The target is a response regulatory domain-containing protein from Desulfovibrio, possibly a single domain of it. The site spans helices, loops and nearby strands, mixing charged and nonpolar side chains.

Target sequence: MALRILLADDEKEFVETLAERLTLRGHATRVVYDGPSALAAVEDEVPDVAVLDLLMPGLPGDETLRRIKAAHPELPVILLTGHDAVDDTGVAPAAQAFACLTKPLSFAVFQETLEAAAQSARSGGVPSSQGGRL

Starting antibody Fv: VH: EVQLVQSGAEVKKPGSSVKVSCKASGGRFRHSSVSWVRQAPGQGLEWMGVIIIIYGRANYAQKFQGRVTITADESTSTAYMELSSLRSEDTAVYYCARVGPGPGPGYTTYWGQGTLVTVSS VL: NFMLTQPHSVSESPGKTVTISCTRSSGNSDYLLVQWYQQRPGSAPTTVIYENNKRPSGVPDRFSGSIDSSSNSASLTISGLKTEDEADYYCQSRDFGSPIRVFGGGTKLTVL

Computed backbone of the complex, before any changes:
């Protein structure tokens, strides 16, 4: 299933490698390196799924998530975090995320989470949906 | 790849309204945000507003709030800009624009060809 | 709600370097995100820089962009100036989290 995916992470080598792996699987990716660029990218072209690193300079990933969900409540967002033990990293908005994944990432888990997030947006559980898969 | 084709030039009287269309081909229209930008003769670019297609929600520059309405029709892949209470200073070329992936890596803005609207008595 | 200020015109000789500034008025300065457009007479604008310093495919690497957060400004730099670079140049920015966008007034670049 081909998805349009926004990836926001200030670790350039990590996020570009991740984007390359997703592209090999037929996905379209956009890579940005900070929260403000992620917000602008969503405003330009609404992705199927957004993936945000929680710890970015300038605007943290949790504040970026909050602003995305305020304007785009149906857009599933996956947060990436460094460790589960760091619960002071502004976790209050984490309830708005589709999932939180711990770095270092298992690509298999990440790919499954992306597909689940995309399916949740299409299938929604919304009573007026067309039902099922598209 | 992405192409934006606008409706033809119009001549309008002061006090009337104009509605310019922008038909998109290529890419996924539903995922797009479409902006409207105008340029009066010999002047700079002026941003008017944007519509987020999937939500049908528009936002406008303060200068145009109350006079401009931006809409879209997903079934025809067409965005519209309507400007009311026209004045002579509204004479301009009106562009639609959309940001998206370029032919290679990176992003670019795709522009319509422009629509000249002339407001004269 | 903010303004972007550009010099009205700049000129420089072929082969030299020119820098066009774009300064944001006072306001929310937490972040500056700028795009640069080139416009030749009778044509729609084209993107030369997006996300402050990135070039779309096909834009020569002699075009570069930078920001200076301490002065709330952005710069477009064109090195190795060519006569085909003669055009109007516009910066555009938006407030963080706002769908509203603002253009600078434009700069006419003359290559003498």
């Amino acid at each position: 299933m081909a998805l349009r995916i926004l990836l926001a992470d200030d670790e350039k080598e990590f996020v570009e490698t991740l984007a390359e792996r997703l592209t090999l699987r037929g996905h379209a990716t956009r890579v940005v390196y900070d929260g403000p660029s992620a917000l602008a990218a969503v405003e330009d072209e609404v992705p199927d799924v957004a993936v945000l690193d929680l710890l970015m300079p300038g605007l943290p990933g949790d504040e970026t998530l909050r602003r995305i969900k305020a304007a785009h409540p149906e857009l599933p967002v996956i947060l990436l975090t460094g460790h589960d033990a760091v619960d002071d990293t502004g976790v209050a908005p984490a309830a708005q995320a589709f999932a939180c994944l711990t770095k270092p990432l298992s690509f298999a888990v990440f790919q499954e989470t992306l597909e689940a997030a995309a399916q949740s947006a299409r299938s929604g559980g919304v009573p007026s949906s067309q039902g099922g898969r598209l | 790849e992405v192409q934006l084709v606008q409706s033809g030039a119009e001549v309008k009287k002061p006090g009337s309204s104009v509605k310019v269309s922008c038909k998109a081909s290529g890419g996924r229209f539903r995922h797009s945000s479409v902006s409207w930008v105008r340029q009066a003769p010999g002047q700079g670019l002026e941003w008017m507003g944007v519509i987020i297609i999937i939500y049908g929600r528009a936002n406008y520059a303060q200068k145009f709030q109350g006079r401009v309405t931006i809409t879209a029709d997903e079934s025809t892949s067409t965005a519209y800009m309507e400007l009311s209470s026209l004045r002579s200073e509204d004479t301009a070329v009106y562009y639609c624009a959309r940001v998206g992936p370029g032919p290679g890596p990176g992003y670019t803005t795709y522009w319509g060809q422009g629509t000249l609207v002339t407001v004269s008595s | 709600n903010f303004m972007l200020t550009q010099p009205h015109s700049v000129s420089e000789s072929p082969g030299k370097t020119v820098t066009i500034s774009c300064t944001r008025s006072s306001g929310n300065s937490d972040y500056l995100l700028v795009q640069w457009y080139q416009q030749r007479p009778g044509s729609a604008p084209t993107t030369v820089i997006y996300e402050n310093n990135k070039r779309p495919s096909g834009v020569p690497d002699r075009f570069s962009g930078s920001i200076d957060s301490s002065s709330n400004s952005a710069s477009l730099t064109i090195s190795g100036l060519k006569t085909e670079d003669e055009a109007d140049y516009y910066c555009q920015s938006r407030d963080f989290g706002s769908p509203i966008r603002v253009f600078g007034g434009g700069t006419k670049l003359t290559v003498l």

Every structure and effect described here comes from computational prediction, not from measurement. Numbering is sequential along each chain. Binder residues are marked VH or VL, and unmarked residues belong to the target.

## Candidate 1

VH H31 hydrogen-bonds to the backbone of V46. Is predicted binding impaired by VH H31→K?

Result: Yes, severely. No reliable pose emerges, perhaps because flexible lysine cannot reproduce histidine's hydrogen-bond geometry.

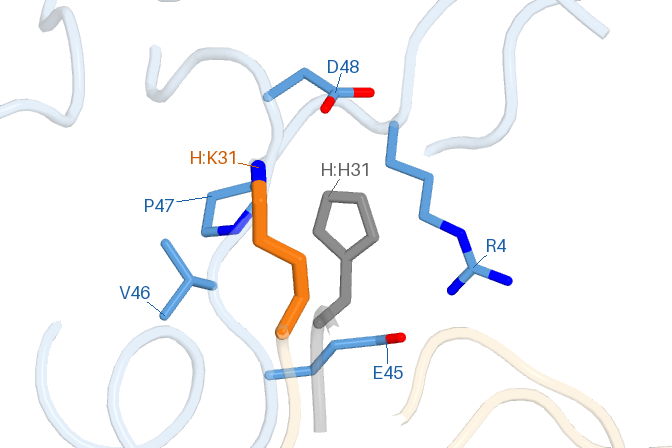
VH H31→K near R4 and E45 through D48, with the old side chain gray, the new one orange and target residues blue. Dashes in these pictures mark polar contacts in a single prediction; the description keeps to bonds found in a majority of the models.

## Candidate 2

VL E51 forms a salt bridge with R30. Is modelled binding gained or reduced with VL E51→I?

Result: Sharply reduced, and the binder cannot be placed with confidence. Isoleucine probably fails to satisfy this polar part of the target.

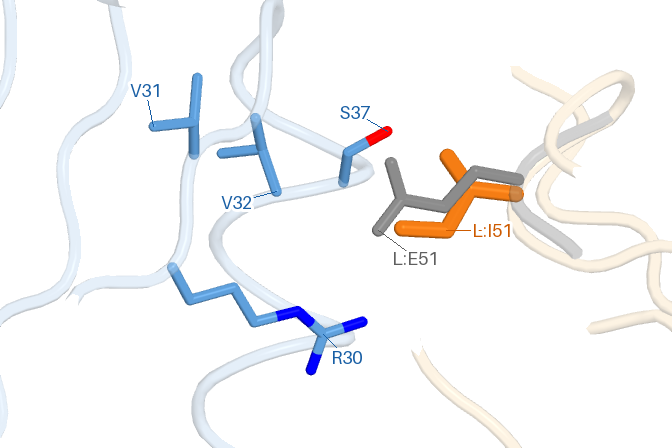
VL E51→I laid onto the earlier pose, with R30, V31, V32 and S37.

## Candidate 3

VL E51→V replaces the same partner of R30. Is its effect on predicted affinity positive, negative, or null?

Result: Negative. Valine makes no lasting contact, and VL R94 loses its salt bridge to D44, although VL Y31 now meets R67. Both nonpolar replacements suggest that glutamate's polar interactions matter.

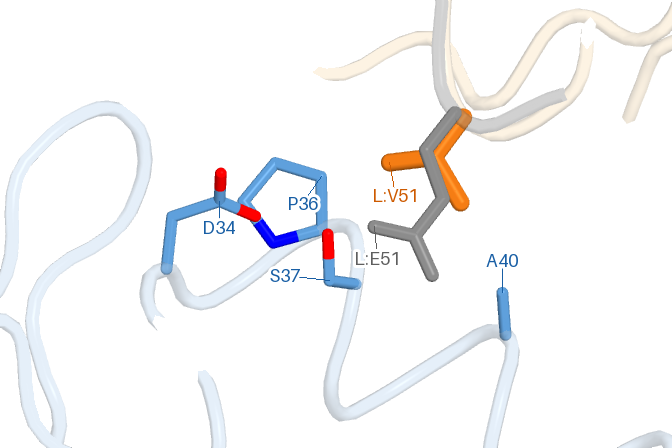
VL E51→V with D34, P36, S37 and A40, the old binder laid onto the new pose.

## Candidate 4

VH H31 bonds to the V46 backbone, while VH G100 has no steady partner. Claim: VH H31→R + VH G100→S and the starting design are predicted to bind about equally. True or false?

Result: False; the variant is predicted to bind better, and both mutations carry forward. Arginine keeps the backbone pairing with V46, rests against it, hydrogen-bonds to the P47 backbone and forms a salt bridge with D48. Serine only grazes E45. Elsewhere, VL R94 switches from D44 to E43, and VH I54 leaves V46. Arginine's reach is a plausible explanation, but neither mutation is tested alone.

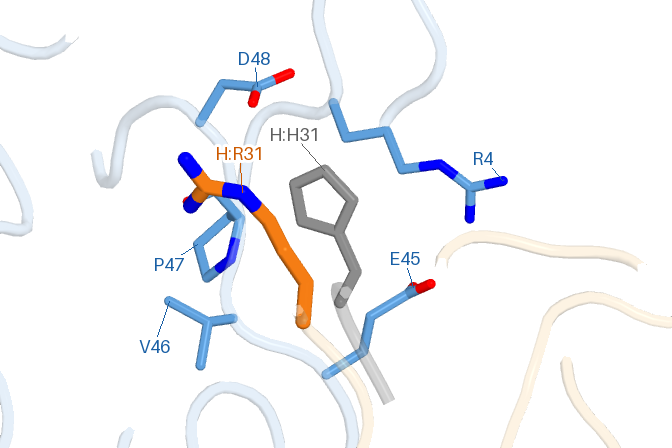
VH H31→R beside R4 and E45 through D48.

## Candidate 5

VH Y55 hydrogen-bonds to H72 and lies against H72 and P73; VL F96 touches P36. How does VH Y55→W + VL F96→Y change computed binding?

Result: It erodes it badly, leaving no dependable pose. Tryptophan's bulk or a new hydroxyl at a nonpolar contact could be responsible.

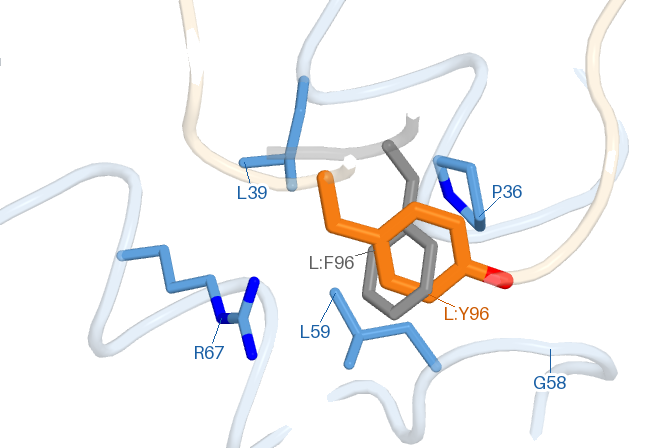
VL F96→Y with P36, L39, G58, L59 and R67.

## Candidate 6

VH R28 forms a salt bridge with D48 but presses against the positively charged R4. Is predicted binding impaired by VH R28→N?

Result: Not at all; it is greatly enhanced, and the mutation is kept. Asparagine just brushes R4. VL D30 gains a salt bridge with R67, VL L33 meets S37, and VH I52 moves from H72 to E43. Relief of charge repulsion probably outweighs the lost bridge.

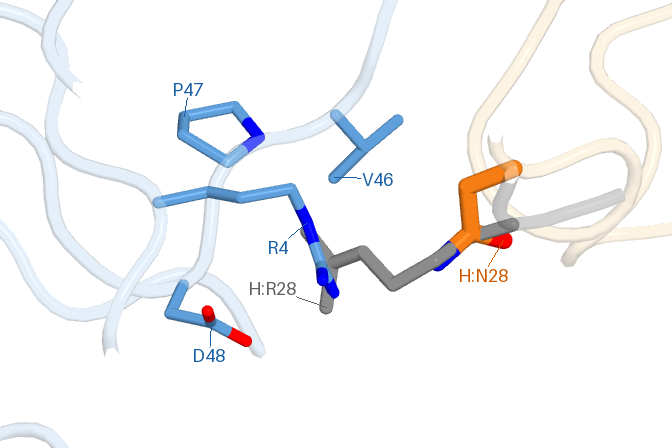
VH R28→N near R4, V46, P47 and D48.

## Candidate 7

VH R31, close to R4, bonds to the V46 and P47 backbones and pairs with D48. Is expected binding gained or reduced with VH R31→K?

Result: Greatly reduced, with no trustworthy pose. Positive charge alone seems insufficient: arginine and histidine both offer planar hydrogen-bonding groups that lysine lacks.

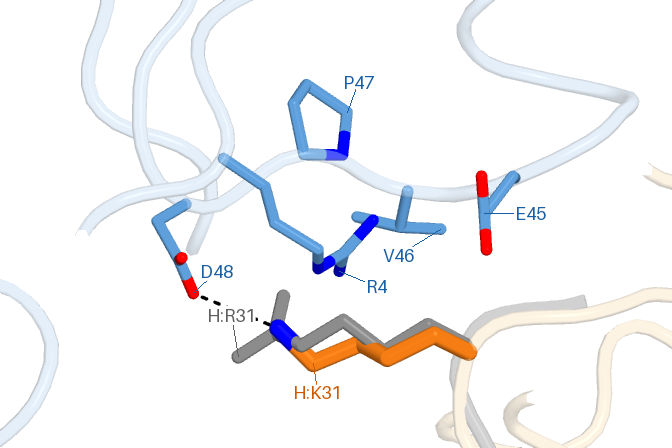
VH R31→K beside R4 and E45 through D48.

## Candidate 8

VL R101 forms salt bridges with E43 and D44. Is the effect of VL R101→N on modelled affinity positive, negative, or null?

Result: Negative. Asparagine holds no steady contact, though VH S33 now leans on D44. A short, neutral side chain probably cannot replace arginine at this acidic patch.

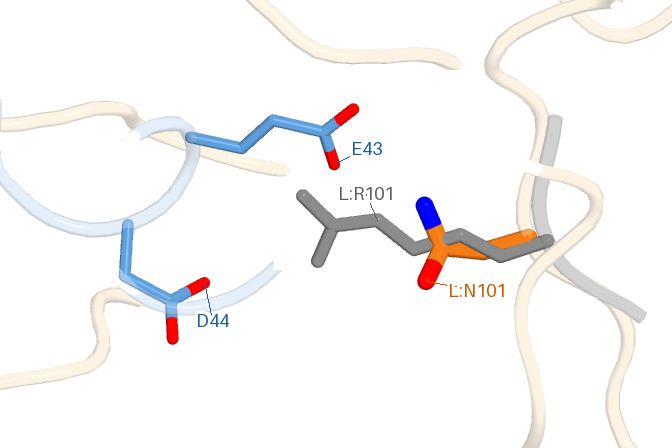
VL R101→N with E43 and D44.

## Candidate 9

VH V99 rests against D44. Claim: the VH V99→R variant and the best design so far are predicted to bind about equally. True or false?

Result: False; predicted binding is far worse, and the pose is uncertain. Despite the nearby acid, arginine may be too large for valine's space.

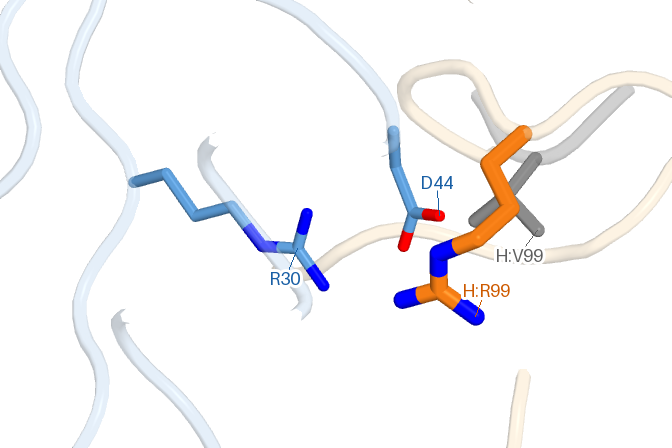
VH V99→R laid onto the earlier pose, with R30 and D44.

## Candidate 10

VH N28 lightly touches R4, and VL D30 forms a salt bridge with R67. How does VH N28→I + VL D30→G change predicted binding?

Result: It weakens it greatly. Isoleucine lies against R4, glycine has no stable partner, and VL L33, VL E51 and VL F96 lose contact with P36, S37 and A40, respectively. Losing the bridge may loosen VL, but the mutations' effects cannot be separated.

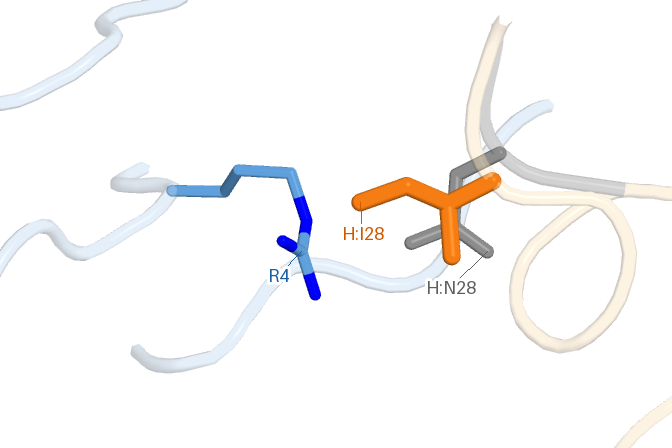
VH N28→I next to R4.

## Candidate 11

VL F96 sits against P36, L39 and A40. Is computed binding impaired by VL F96→M?

Result: Yes, impaired. Methionine touches P36, L39 and L59, and its backbone hydrogen-bonds to R67. However, the VL D30 bridge to R67 disappears, as does the packing of VL L33 and VL E51 against S37. The rigid ring may position neighbouring loops better.

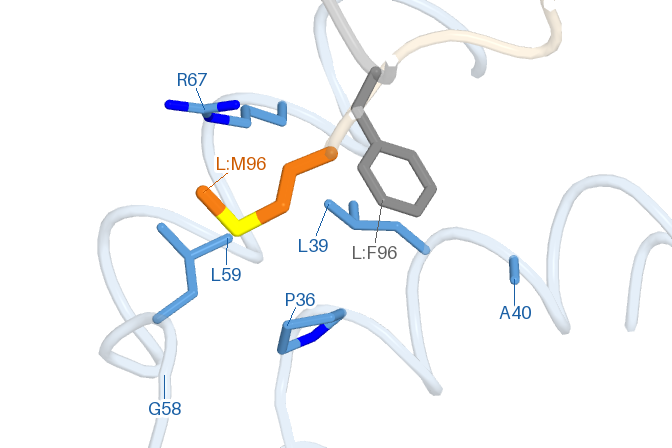
VL F96→M among P36, L39, A40, G58, L59 and R67.

## Candidate 12

VH S33 hydrogen-bonds to the backbones of E43 and D44. Is predicted binding gained or reduced with VH S33→N?

Result: Heavily reduced, and no convincing pose is found. Such a close approach to the target backbone probably leaves little room for a larger side chain.

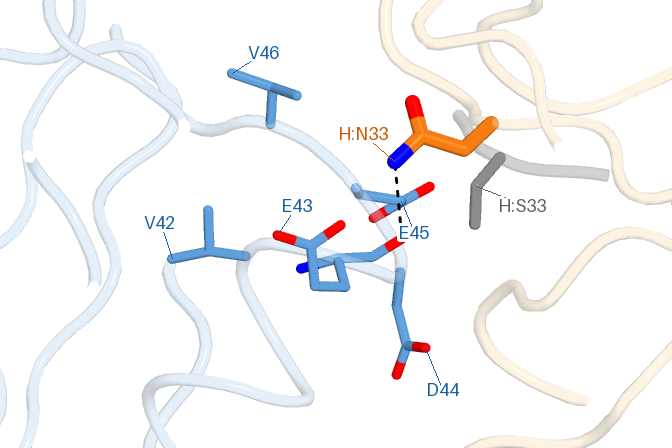
VH S33→N beside V42 through V46.

## Candidate 13

VL R94 touches A40 and forms salt bridges with E43 and D44. Is the effect of VL R94→N on predicted affinity positive, negative, or null?

Result: Positive, and the mutation carries forward. Asparagine has no persistent contact, but the pose shifts. VH N28 and VH R31 now meet E45, VH R31 releases P47, and VH S33 exchanges its earlier bonds for a backbone pairing with E43. The contacts do not clearly explain the gain; removing a long side chain may let the binder settle better.

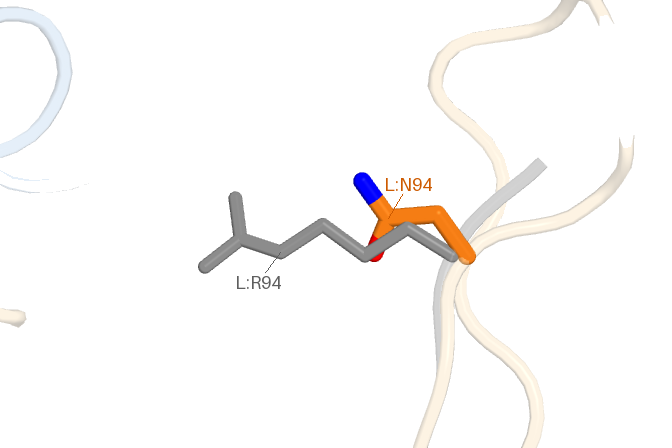
VL R94→N, the old binder laid onto the new pose, with no target residue near enough to draw.

## Candidate 14

VH Y107 covers A40, A41 and D44. VL E51, near the like-charged D34, now touches P36 and hydrogen-bonds to S37. Claim: VH Y107→Q + VL E51→H leaves modelled binding about equal to that of the best design so far. True or false?

Result: False; modelled binding is much worse. Glutamine makes no steady contact, and histidine rests on A40. VH S33 and VH S100 lose their bonds to E43 and D44, and VL Y31 leaves P60. Lost aromatic packing, lost hydrogen bonds or both may be the cause.

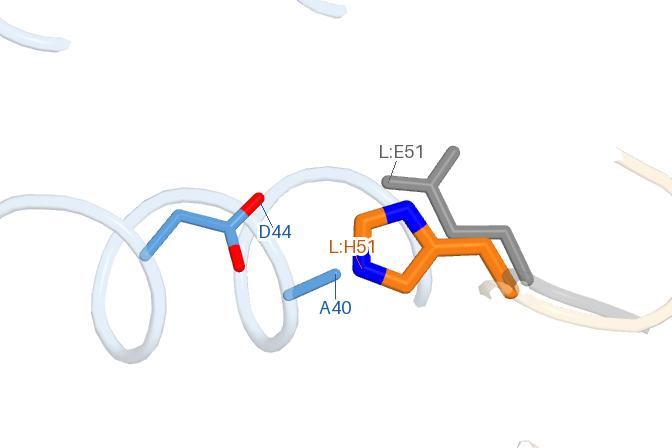
VL E51→H with A40 and D44, the old binder laid onto the new pose.

## Candidate 15

VH S33 pairs backbone to backbone with E43. How does VH S33→V change expected binding?

Result: It erodes it severely. The binder adopts a different pose, with valine against E20. As with asparagine, extra bulk seems poorly tolerated here.

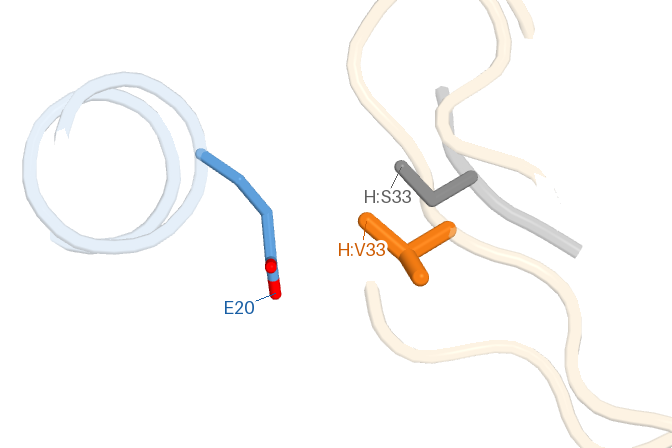
VH S33→V with E20, the old binder laid onto the new pose.

## Candidate 16

VH I52 contacts H72, and VH Y107 lies over A40, A41 and D44. Is predicted binding impaired by VH I52→P + VH Y107→L?

Result: Yes, greatly, and no reliable pose remains. Proline may distort its loop, or leucine may fail to replace the broad ring.

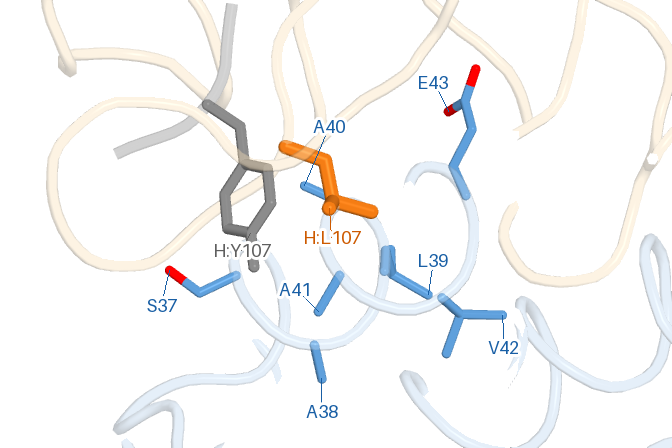
VH Y107→L laid onto the earlier pose, with S37 through E43.

## Candidate 17

VH R31 touches R4 and E45, bonds to V46 and pairs with D48; VH Y107 covers A40, A41 and D44. Is computed binding gained or reduced with VH R31→M + VH Y107→K?

Result: Steeply reduced. The binder sits elsewhere, with methionine on T23 and lysine on L24. Either mutation may remove an anchor of the previous pose.

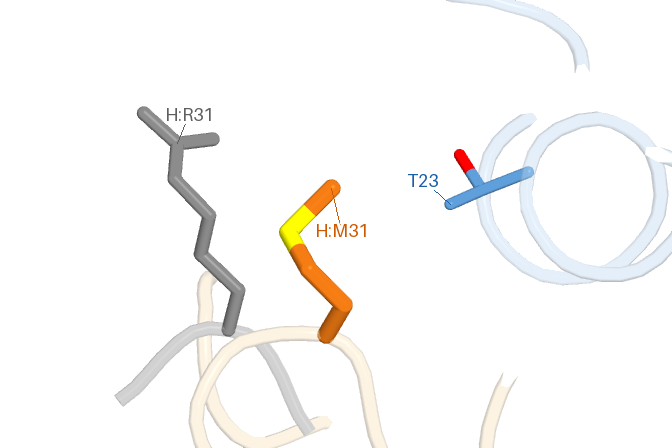
VH R31→M with T23, the old binder laid onto the new pose.

## The overall best design

Candidate 13 ranks highest, carrying VH R28→N + VH H31→R + VH G100→S + VL R94→N. It is predicted to bind far better than the start, with a confidently modelled interface.

Final sequence: VH: EVQLVQSGAEVKKPGSSVKVSCKASGGNFRRSSVSWVRQAPGQGLEWMGVIIIIYGRANYAQKFQGRVTITADESTSTAYMELSSLRSEDTAVYYCARVSPGPGPGYTTYWGQGTLVTVSS VL: NFMLTQPHSVSESPGKTVTISCTRSSGNSDYLLVQWYQQRPGSAPTTVIYENNKRPSGVPDRFSGSIDSSSNSASLTISGLKTEDEADYYCQSNDFGSPIRVFGGGTKLTVL

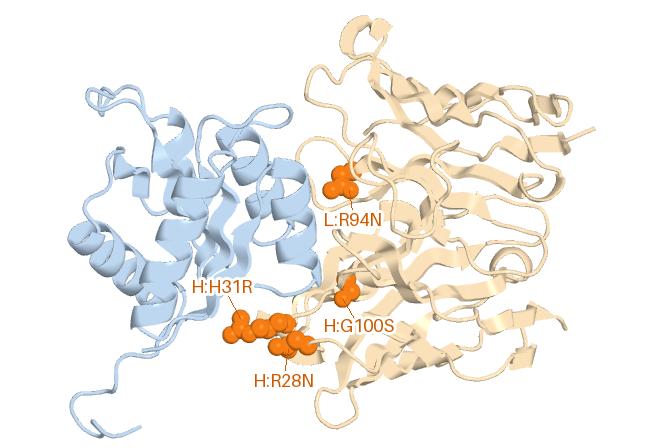
The final complex, with the target pale blue, the binder pale orange and side chains that differ from the start as orange spheres.

## What this target wants

The predictions favor a binder that follows the largely acidic stretch from E43 to D48: arginine at VH 31 for V46 and D48, small serine at VH 33 against the backbone, compact valine at VH 99, and arginine at VL 101 for E43. Serine at VH 100 bonds to D44, though its contribution is not isolated.

Around this core, they favor glutamate over nonpolar residues at VL 51 and phenylalanine over methionine at VL 96. VH I52 and VH Y55 near H72, VH Y107 over A40 and A41, and VL D30 near R66 also appear worth keeping, although the evidence comes only from paired mutations.

Positive charge needs careful placement, since asparagine outranks arginine at both VH 28 and VL 94. The predictions argue against lysine at VH 31, arginine at VH 99 and added bulk at VH 33.